How does a protein get a grip on a surface that is greasy in one place, charged in the next, and elsewhere offers little but backbone? That is the problem posed by our target, a bacterial YCII-related domain-containing protein. The site combines a loop, a helical stretch that runs from nonpolar to polar, and strands bearing glycines, aromatic rings and a glutamate.

The target sequence is: MRVMVIVKATADSEAGLMPAPDLVAAMGRFNEDLAAAGLLLAGEGVQPSSKGVRIAFDGPARSLAQGPFFPSEDLLAGFWLWQVKDLDEAVAWARRCPNPMPGPSVIEIRPLYEEADFA

Our starting binder is a nanobody: QVQLVQSGGGLVQAGGSLRLSCAASVRIPLDYLMGWYRQAPGKQRELVADIAGVSNTNYADSGKGRFTISRDNAKNTVYLQMNRLKPEDTAVYYCHALGSMFRSERAWGQGTQVTVSS

Co-folded model of the target and the binder:
């Protein structure tokens, strides 16, 4: 199964605070472990929501809202796509992840739809 | 693919200075960790300095106060200014790029010899 693994934003990441060298290095080692295990499909950091736009759909209406957006914990700072056996494996790997933020943070794991889910 | 091309090494007297340069083949995002490592004969490769973003730096004790890492994003280039060089600084110096918080991408420069004579 594939899972999207989401690092939720914080006030610091939304303010544009860049990760420190030691944190990038620790995350690099974790990503190398993911890749060596064959489960790292993709991953990217995303810019603060102040760089983003929302398009709201309501019937024929299309309205634009320029960021920033709130609250931060409903936003993402980055994500991975992993190929895992099951959700338990994804959780086990996520528990090994260094804290990706300088303070309290959340990783959210969301399974992707697969063909088997439609049978 | 990031390819890293180094320049600026050579032979220098103790107490002298050198500036190492490392140019990337493509624009490197600011969330990449850029750095310098060195390897002396018979020793393991060791971190000298690294930089995240424009100014978030980290220095190994061996060069702290003498070495300065900097990054010019307009030129896709990272520099290591080495001052008050000692014979113990003699090594091959390697530029290093590590991808963002979410990627396993890693690249090394070709290496440049720094030799500090007494």

Residues are numbered sequentially along each chain, without an antibody numbering scheme. Every structure and binding effect here is a model's prediction, and none is an experimental finding.

At the outset, the binder's Leu33 in CDR1 and several CDR2 residues gather around the target's Pro21. CDR3 lays Met101 along the target's helix and Phe102 against its strands, while Arg103 and Arg106 pair with target glutamates. We compare each mutant with the incumbent, the best design so far.

Consider Asp50 to Glu in CDR2 with Ser100 to Leu in CDR3. Relative to the incumbent, predicted affinity is sharply lowered. Originally, Asp50 just grazes the target's Pro21, and Ser100 its Asn31 and Gly45. The mutant cannot be placed reliably on the target. Both swaps add bulk, so crowding is plausible, but such faint contacts explain little.

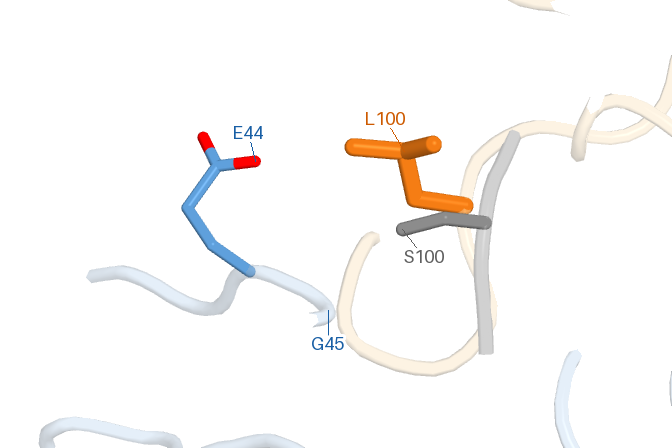
Ser100 to Leu near the target's Glu44 and Gly45, with the old side chain gray, the new one orange and target residues blue, as in all the close-ups. Dashes in these pictures mark polar contacts in a single prediction; only those that persist from model to model count as bonds in the text.

The mutant combining Ala52 to Asp, Asn56 to Phe and Phe102 to Lys is predicted to underperform the incumbent badly. Binder positions 52 and 56 start against the target's Pro21, while Phe102 spreads over its Val7, Gly43 through Gly45, and Gly78 through Trp80. No trustworthy complex emerges. Putting charges against nonpolar surface may be costly, though we cannot separate the swaps.

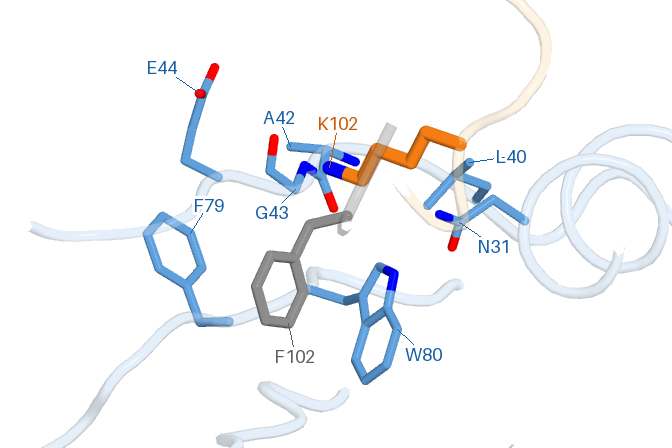
Phe102 to Lys, overlaid on the earlier pose, with the target's Glu44, Phe79 and Trp80.

With Leu33 to Met and Thr57 to Asn in place, the modelled binder appears to fall far short of the incumbent. Leu33 rests on the target's Pro21, Val24 and Ala25, whereas Thr57 in CDR2 only brushes Pro21. The mutant's position is uncertain. Methionine is still greasy, so if that swap is responsible, shape may matter too.

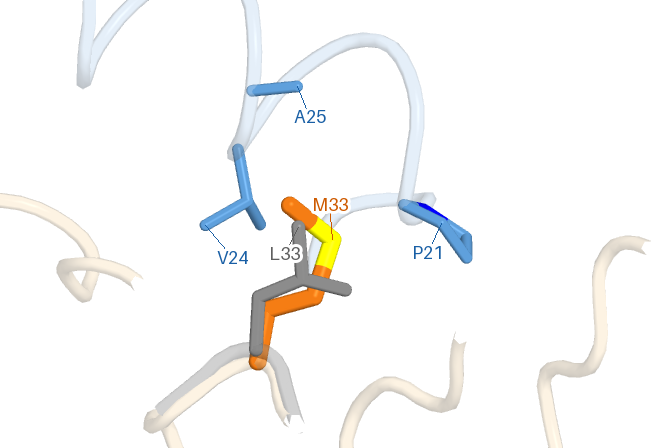
Leu33 to Met, overlaid on the earlier pose, with the target's Pro21, Val24 and Ala25.

Consider Asn56 to Arg. Predicted affinity is neither appreciably raised nor lowered. The long arginine trades asparagine's contact with the target's Pro21 for Met18, Pro19 and Ala20, and hydrogen-bonds to the Met18 backbone. Those additions bring no clear advantage, and the starting design remains the incumbent.

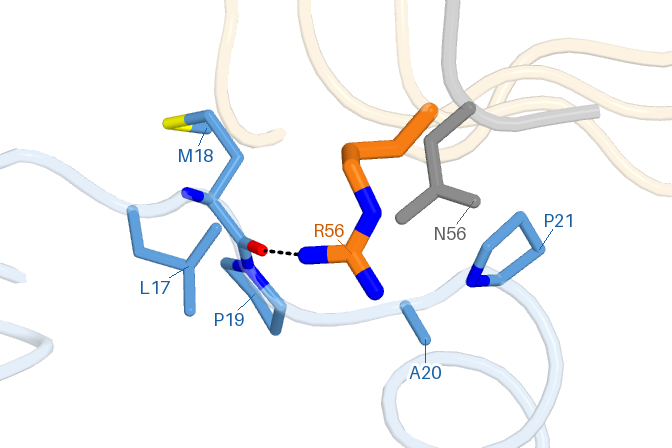
Asn56 to Arg beside the target's Leu17 through Pro21.

The mutant carrying Leu33 to Tyr, Asn58 to Val and Phe102 to Leu underperforms the incumbent by a wide predicted margin. Leu33 and CDR2's Asn58 both meet the target's Pro21, and Phe102 covers its strands, so two regions change at once. The model finds no dependable arrangement. A ring may be too large at binder position 33, or missed at 102.

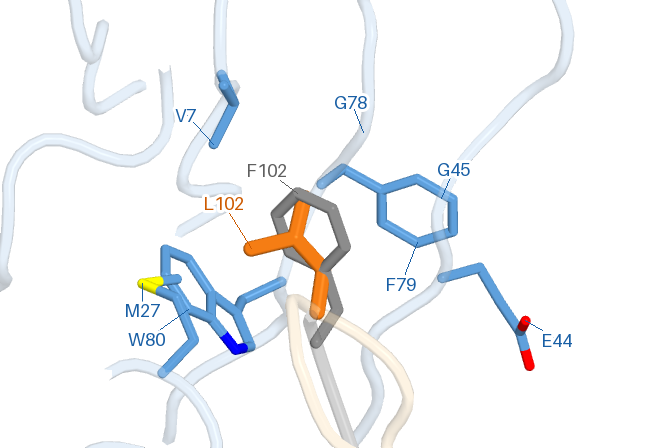
Phe102 to Leu with the target's Val7, Glu44, Phe79 and Trp80.

With Ala52 to Gly, Asn56 to Leu and Leu98 to Gln in place, the binder is expected to underperform the incumbent. The first two positions originally touch the target's Pro21, and Leu98 in CDR3 lies over its Gly28. Again the binding geometry is unresolved. Glycine removes a methyl group and loosens the backbone, which is one possible cause.

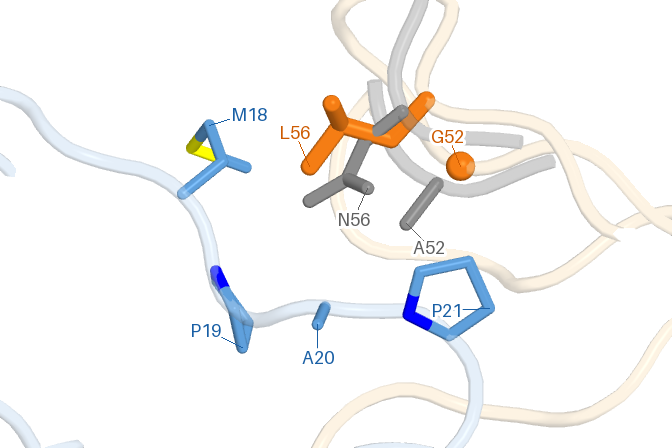
Ala52 to Gly and Asn56 to Leu near the target's Met18 through Pro21.

Consider Ala52 to Ile. Relative to the incumbent, predicted affinity is raised. Alanine reaches only the target's Pro21, while isoleucine also meets Met18, Pro19 and Val24. The larger, branched hydrocarbon probably fills nonpolar space where the target's loop joins the helix. This mutant becomes the incumbent, and Ile52 carries forward.

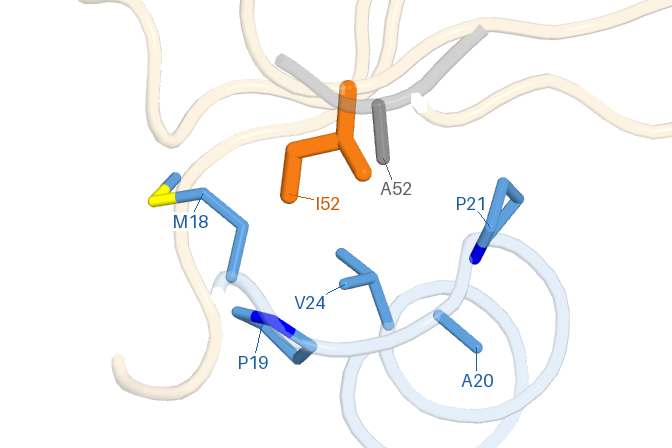
Ala52 to Ile among the target's Met18, Pro19, Pro21 and Val24.

The mutant with Arg103 to Ile, Ser104 to Lys and Arg106 to Ser, all in CDR3, is predicted to bind far more weakly than the incumbent. Arg103 forms a salt bridge with the target's Glu44, Arg106 forms one with Glu32, and Ser104 nestles against Asn31 and Glu32. No convincing complex remains. Losing the arginines is a likely cost, which the new lysine apparently cannot repay.

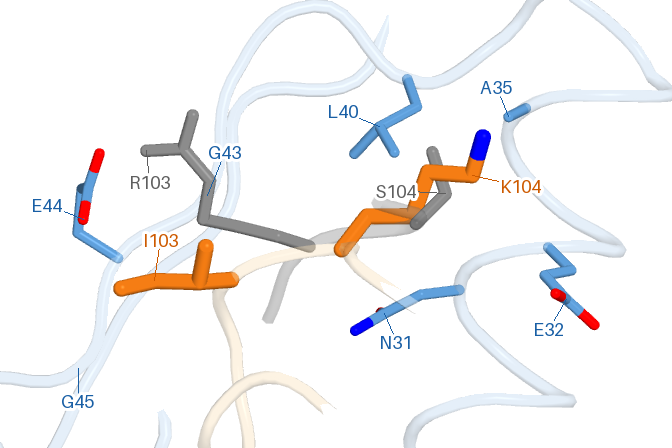
Arg103 to Ile and Ser104 to Lys with the target's Asn31, Glu32 and Glu44.

With Arg103 to Leu alone in place, the modelled binder appears to underperform the incumbent. Its backbone hydrogen bond to the target's Asn31 survives, since that needs no particular side chain, but the salt bridge to Glu44 disappears. Here we can reasonably infer that the charge pairing contributes.

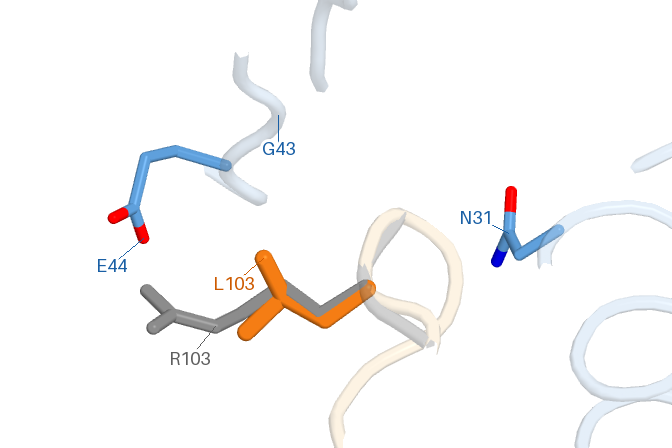
Arg103 to Leu with the target's Asn31, Gly43 and Glu44.

Consider Leu33 to Asp. Predicted affinity drops steeply. Leucine's contacts with the target's Pro21, Val24 and Ala25 give way to an undetermined binding mode, and this time one swap is responsible. Aspartate is shorter and charged, so it probably covers the patch poorly and finds no compensation for shedding water.

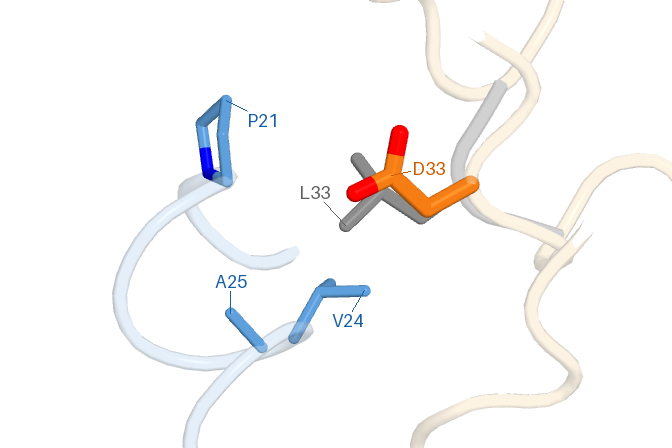
Leu33 to Asp facing the target's Pro21, Val24 and Ala25.

The mutant bearing Gly53 to Phe, Asn56 to Ser and Phe102 to Ile trails the incumbent greatly in predicted binding. Gly53 in CDR2 skims the target's Met18, Asn56 touches its Pro21, and Phe102 lies across its strands. The model cannot settle on a placement. Isoleucine may be a poor substitute for a flat ring over glycines, though new bulk at binder position 53 could also interfere.

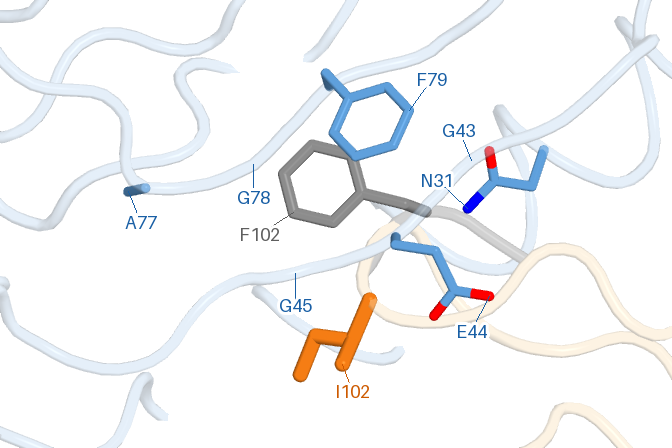
Phe102 to Ile with the target's Gly43 through Gly45 and Ala77 through Phe79.

With Leu33 to Trp and Thr57 to Val in place, the binder is expected to lag far behind the incumbent. Thr57 has only a glancing contact with the target's Pro21, so suspicion falls on replacing the leucine that covers Pro21, Val24 and Ala25. Tryptophan may simply not fit, but without a credible complex that remains an inference.

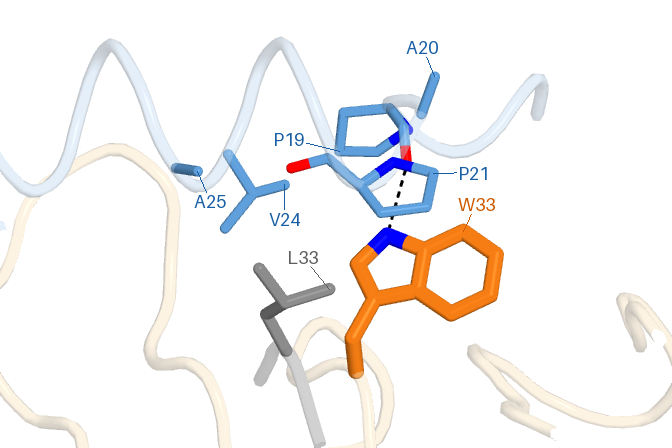
Leu33 to Trp near the target's Pro21, Val24 and Ala25.

Consider Asn56 to Arg together with Leu98 to Gln. Predicted affinity rises above the incumbent's. Arg56 hydrogen-bonds to the backbone of the target's Met18 and lies along Pro19 and Ala20, this time keeping Pro21. Gln98, where leucine lay over the target's Gly28, hydrogen-bonds to the Val24 backbone. Both side chains can donate to exposed carbonyls, which may explain the gain. Arginine alone made little difference earlier, but that was before Ile52, so we cannot credit glutamine alone. Both swaps join the incumbent.

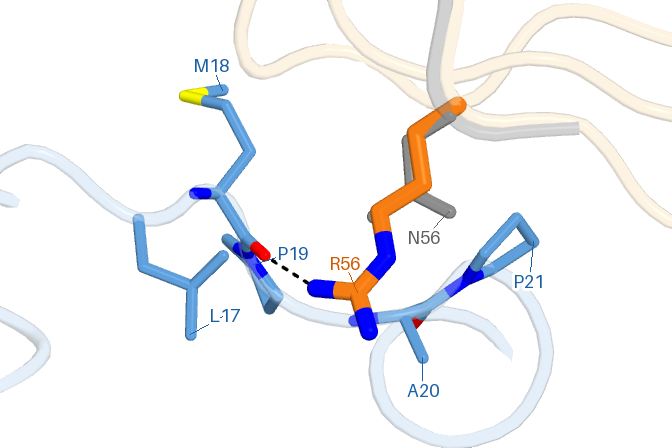
Asn56 to Arg alongside the target's Leu17 through Pro21.

The mutant pairing Gln98 to Trp with Met101 to Trp is predicted to underperform the incumbent severely. Gln98 supplies that bond to the target's Val24, while Met101 fits among its Pro19, Leu23, Val24, Met27 and Pro100. No reliable structure results. Two rigid, bulky side chains may be more than this helix face can accommodate.

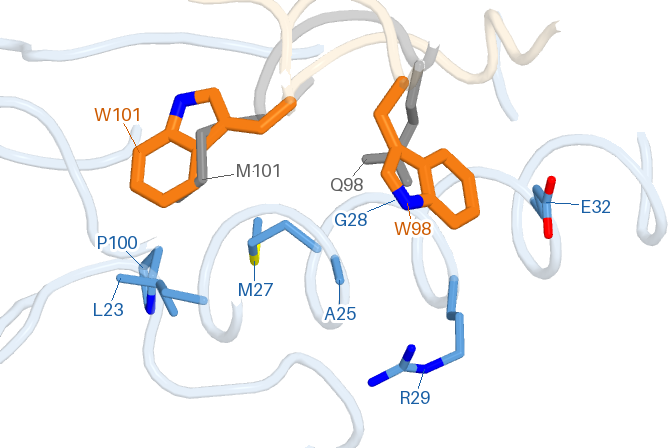
Gln98 to Trp and Met101 to Trp around the target's Leu23, Met27, Gly28 and Pro100.

With Asp50 to Trp and Ser104 to His in place, the modelled binder appears much weaker than the incumbent. Trp50 leans on the target's Pro21, which aspartate hardly reached, as does the binder's framework Leu47. His104 keeps the target's Asn31 but exchanges Glu32 for Ala35 and Leu40. Meanwhile, the binder's Leu33 loses Pro21 and Ala25, and its Ile52 loses Pro19. The new contacts seem to come at the expense of a better fit.

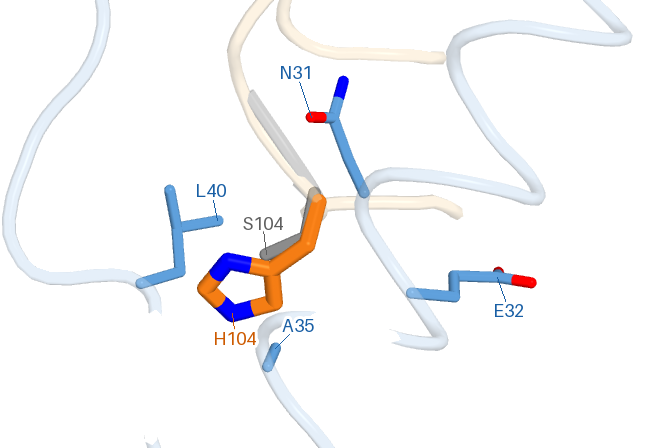
Ser104 to His with the target's Asn31, Glu32, Ala35 and Leu40.

Consider Asn58 to Asp, Ser100 to Gly and Phe102 to Tyr. Relative to the incumbent, predicted affinity is raised. Asp58 retains the target's Pro21, and Gly100, like the serine, makes only light contact. Tyr102 keeps the ring's strand contacts except Phe79, and its backbone hydrogen-bonds to the target's Trp80, a bond present at the start but missing in the incumbent. These small differences do not identify the helpful swap. All three carry forward.

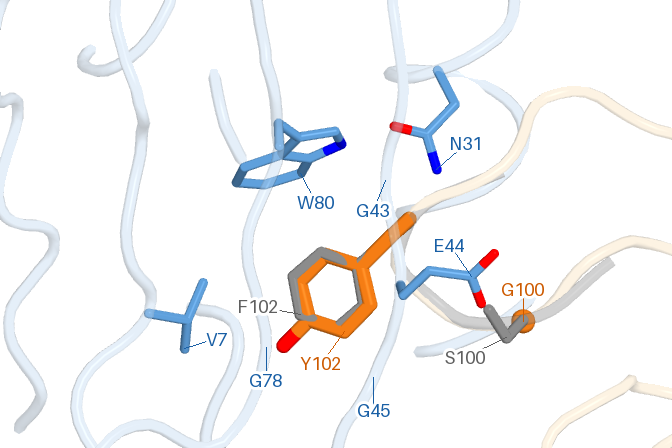
Ser100 to Gly and Phe102 to Tyr with the target's Val7, Asn31, Glu44 and Trp80.

The mutant with Asp31 to Asn and Leu33 to Ile, both in CDR1, falls well below the incumbent in predicted binding, by a large margin. Asn31 in the binder loses aspartate's faint contacts with the target's Met18 and Gly45. Ile33 holds the target's Val24 but lets go of Pro21 and Ala25. The binder's Ile52 also loses Met18 and Pro19, and its Arg56 loses Ala20. Moving a branch point may be enough to unsettle neighbouring contacts, although the other swap could contribute.

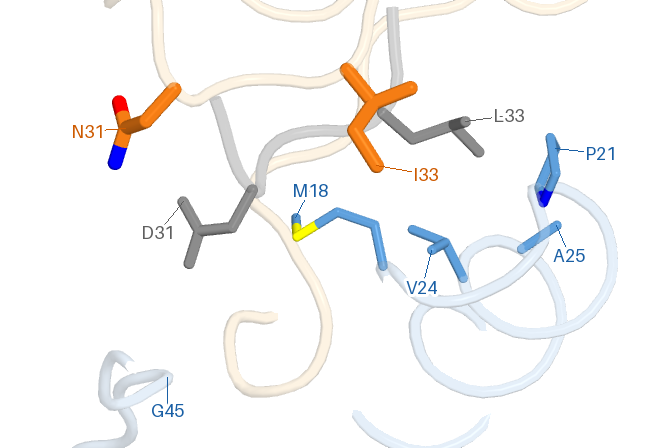
Asp31 to Asn and Leu33 to Ile with the target's Met18, Pro21, Val24 and Ala25.

The best design overall therefore carries Ala52 to Ile, Asn56 to Arg, Asn58 to Asp, Leu98 to Gln, Ser100 to Gly and Phe102 to Tyr. It is predicted to bind far better than the start, with a confidently modelled interface.

Its sequence is: QVQLVQSGGGLVQAGGSLRLSCAASVRIPLDYLMGWYRQAPGKQRELVADIIGVSRTDYADSGKGRFTISRDNAKNTVYLQMNRLKPEDTAVYYCHAQGGMYRSERAWGQGTQVTVSS

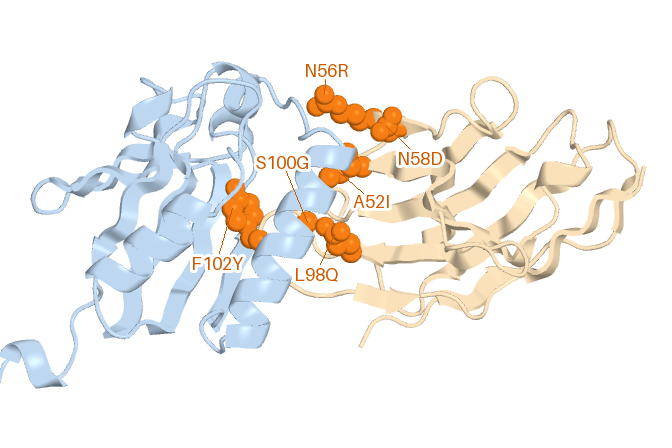
The final complex, with the target pale blue, the binder pale orange and side chains that differ from the start as orange spheres.

So what does this target want? Around its Pro21 and Val24, the predictions favor closely fitted hydrocarbon: leucine at binder position 33 and isoleucine at 52. They favor hydrogen-bond donors toward the target's Met18 and Val24 backbone, supplied together by Arg56 and Gln98. In CDR3, they favor flexible Met101 against the helix, an aromatic ring at 102 over the strands, and small residues at 100 and 104, with Arg103 and Arg106 facing the target's Glu44 and Glu32.

They argue against charge at binder position 33 and against giving up the salt bridge at 103, both tested singly. More tentatively, because those swaps came in groups, they discourage other replacements for Leu33, a nonaromatic residue at 102, and extra bulk at 50, 100, 101 or 104. The predictions favor added contact where it leaves the existing fit intact.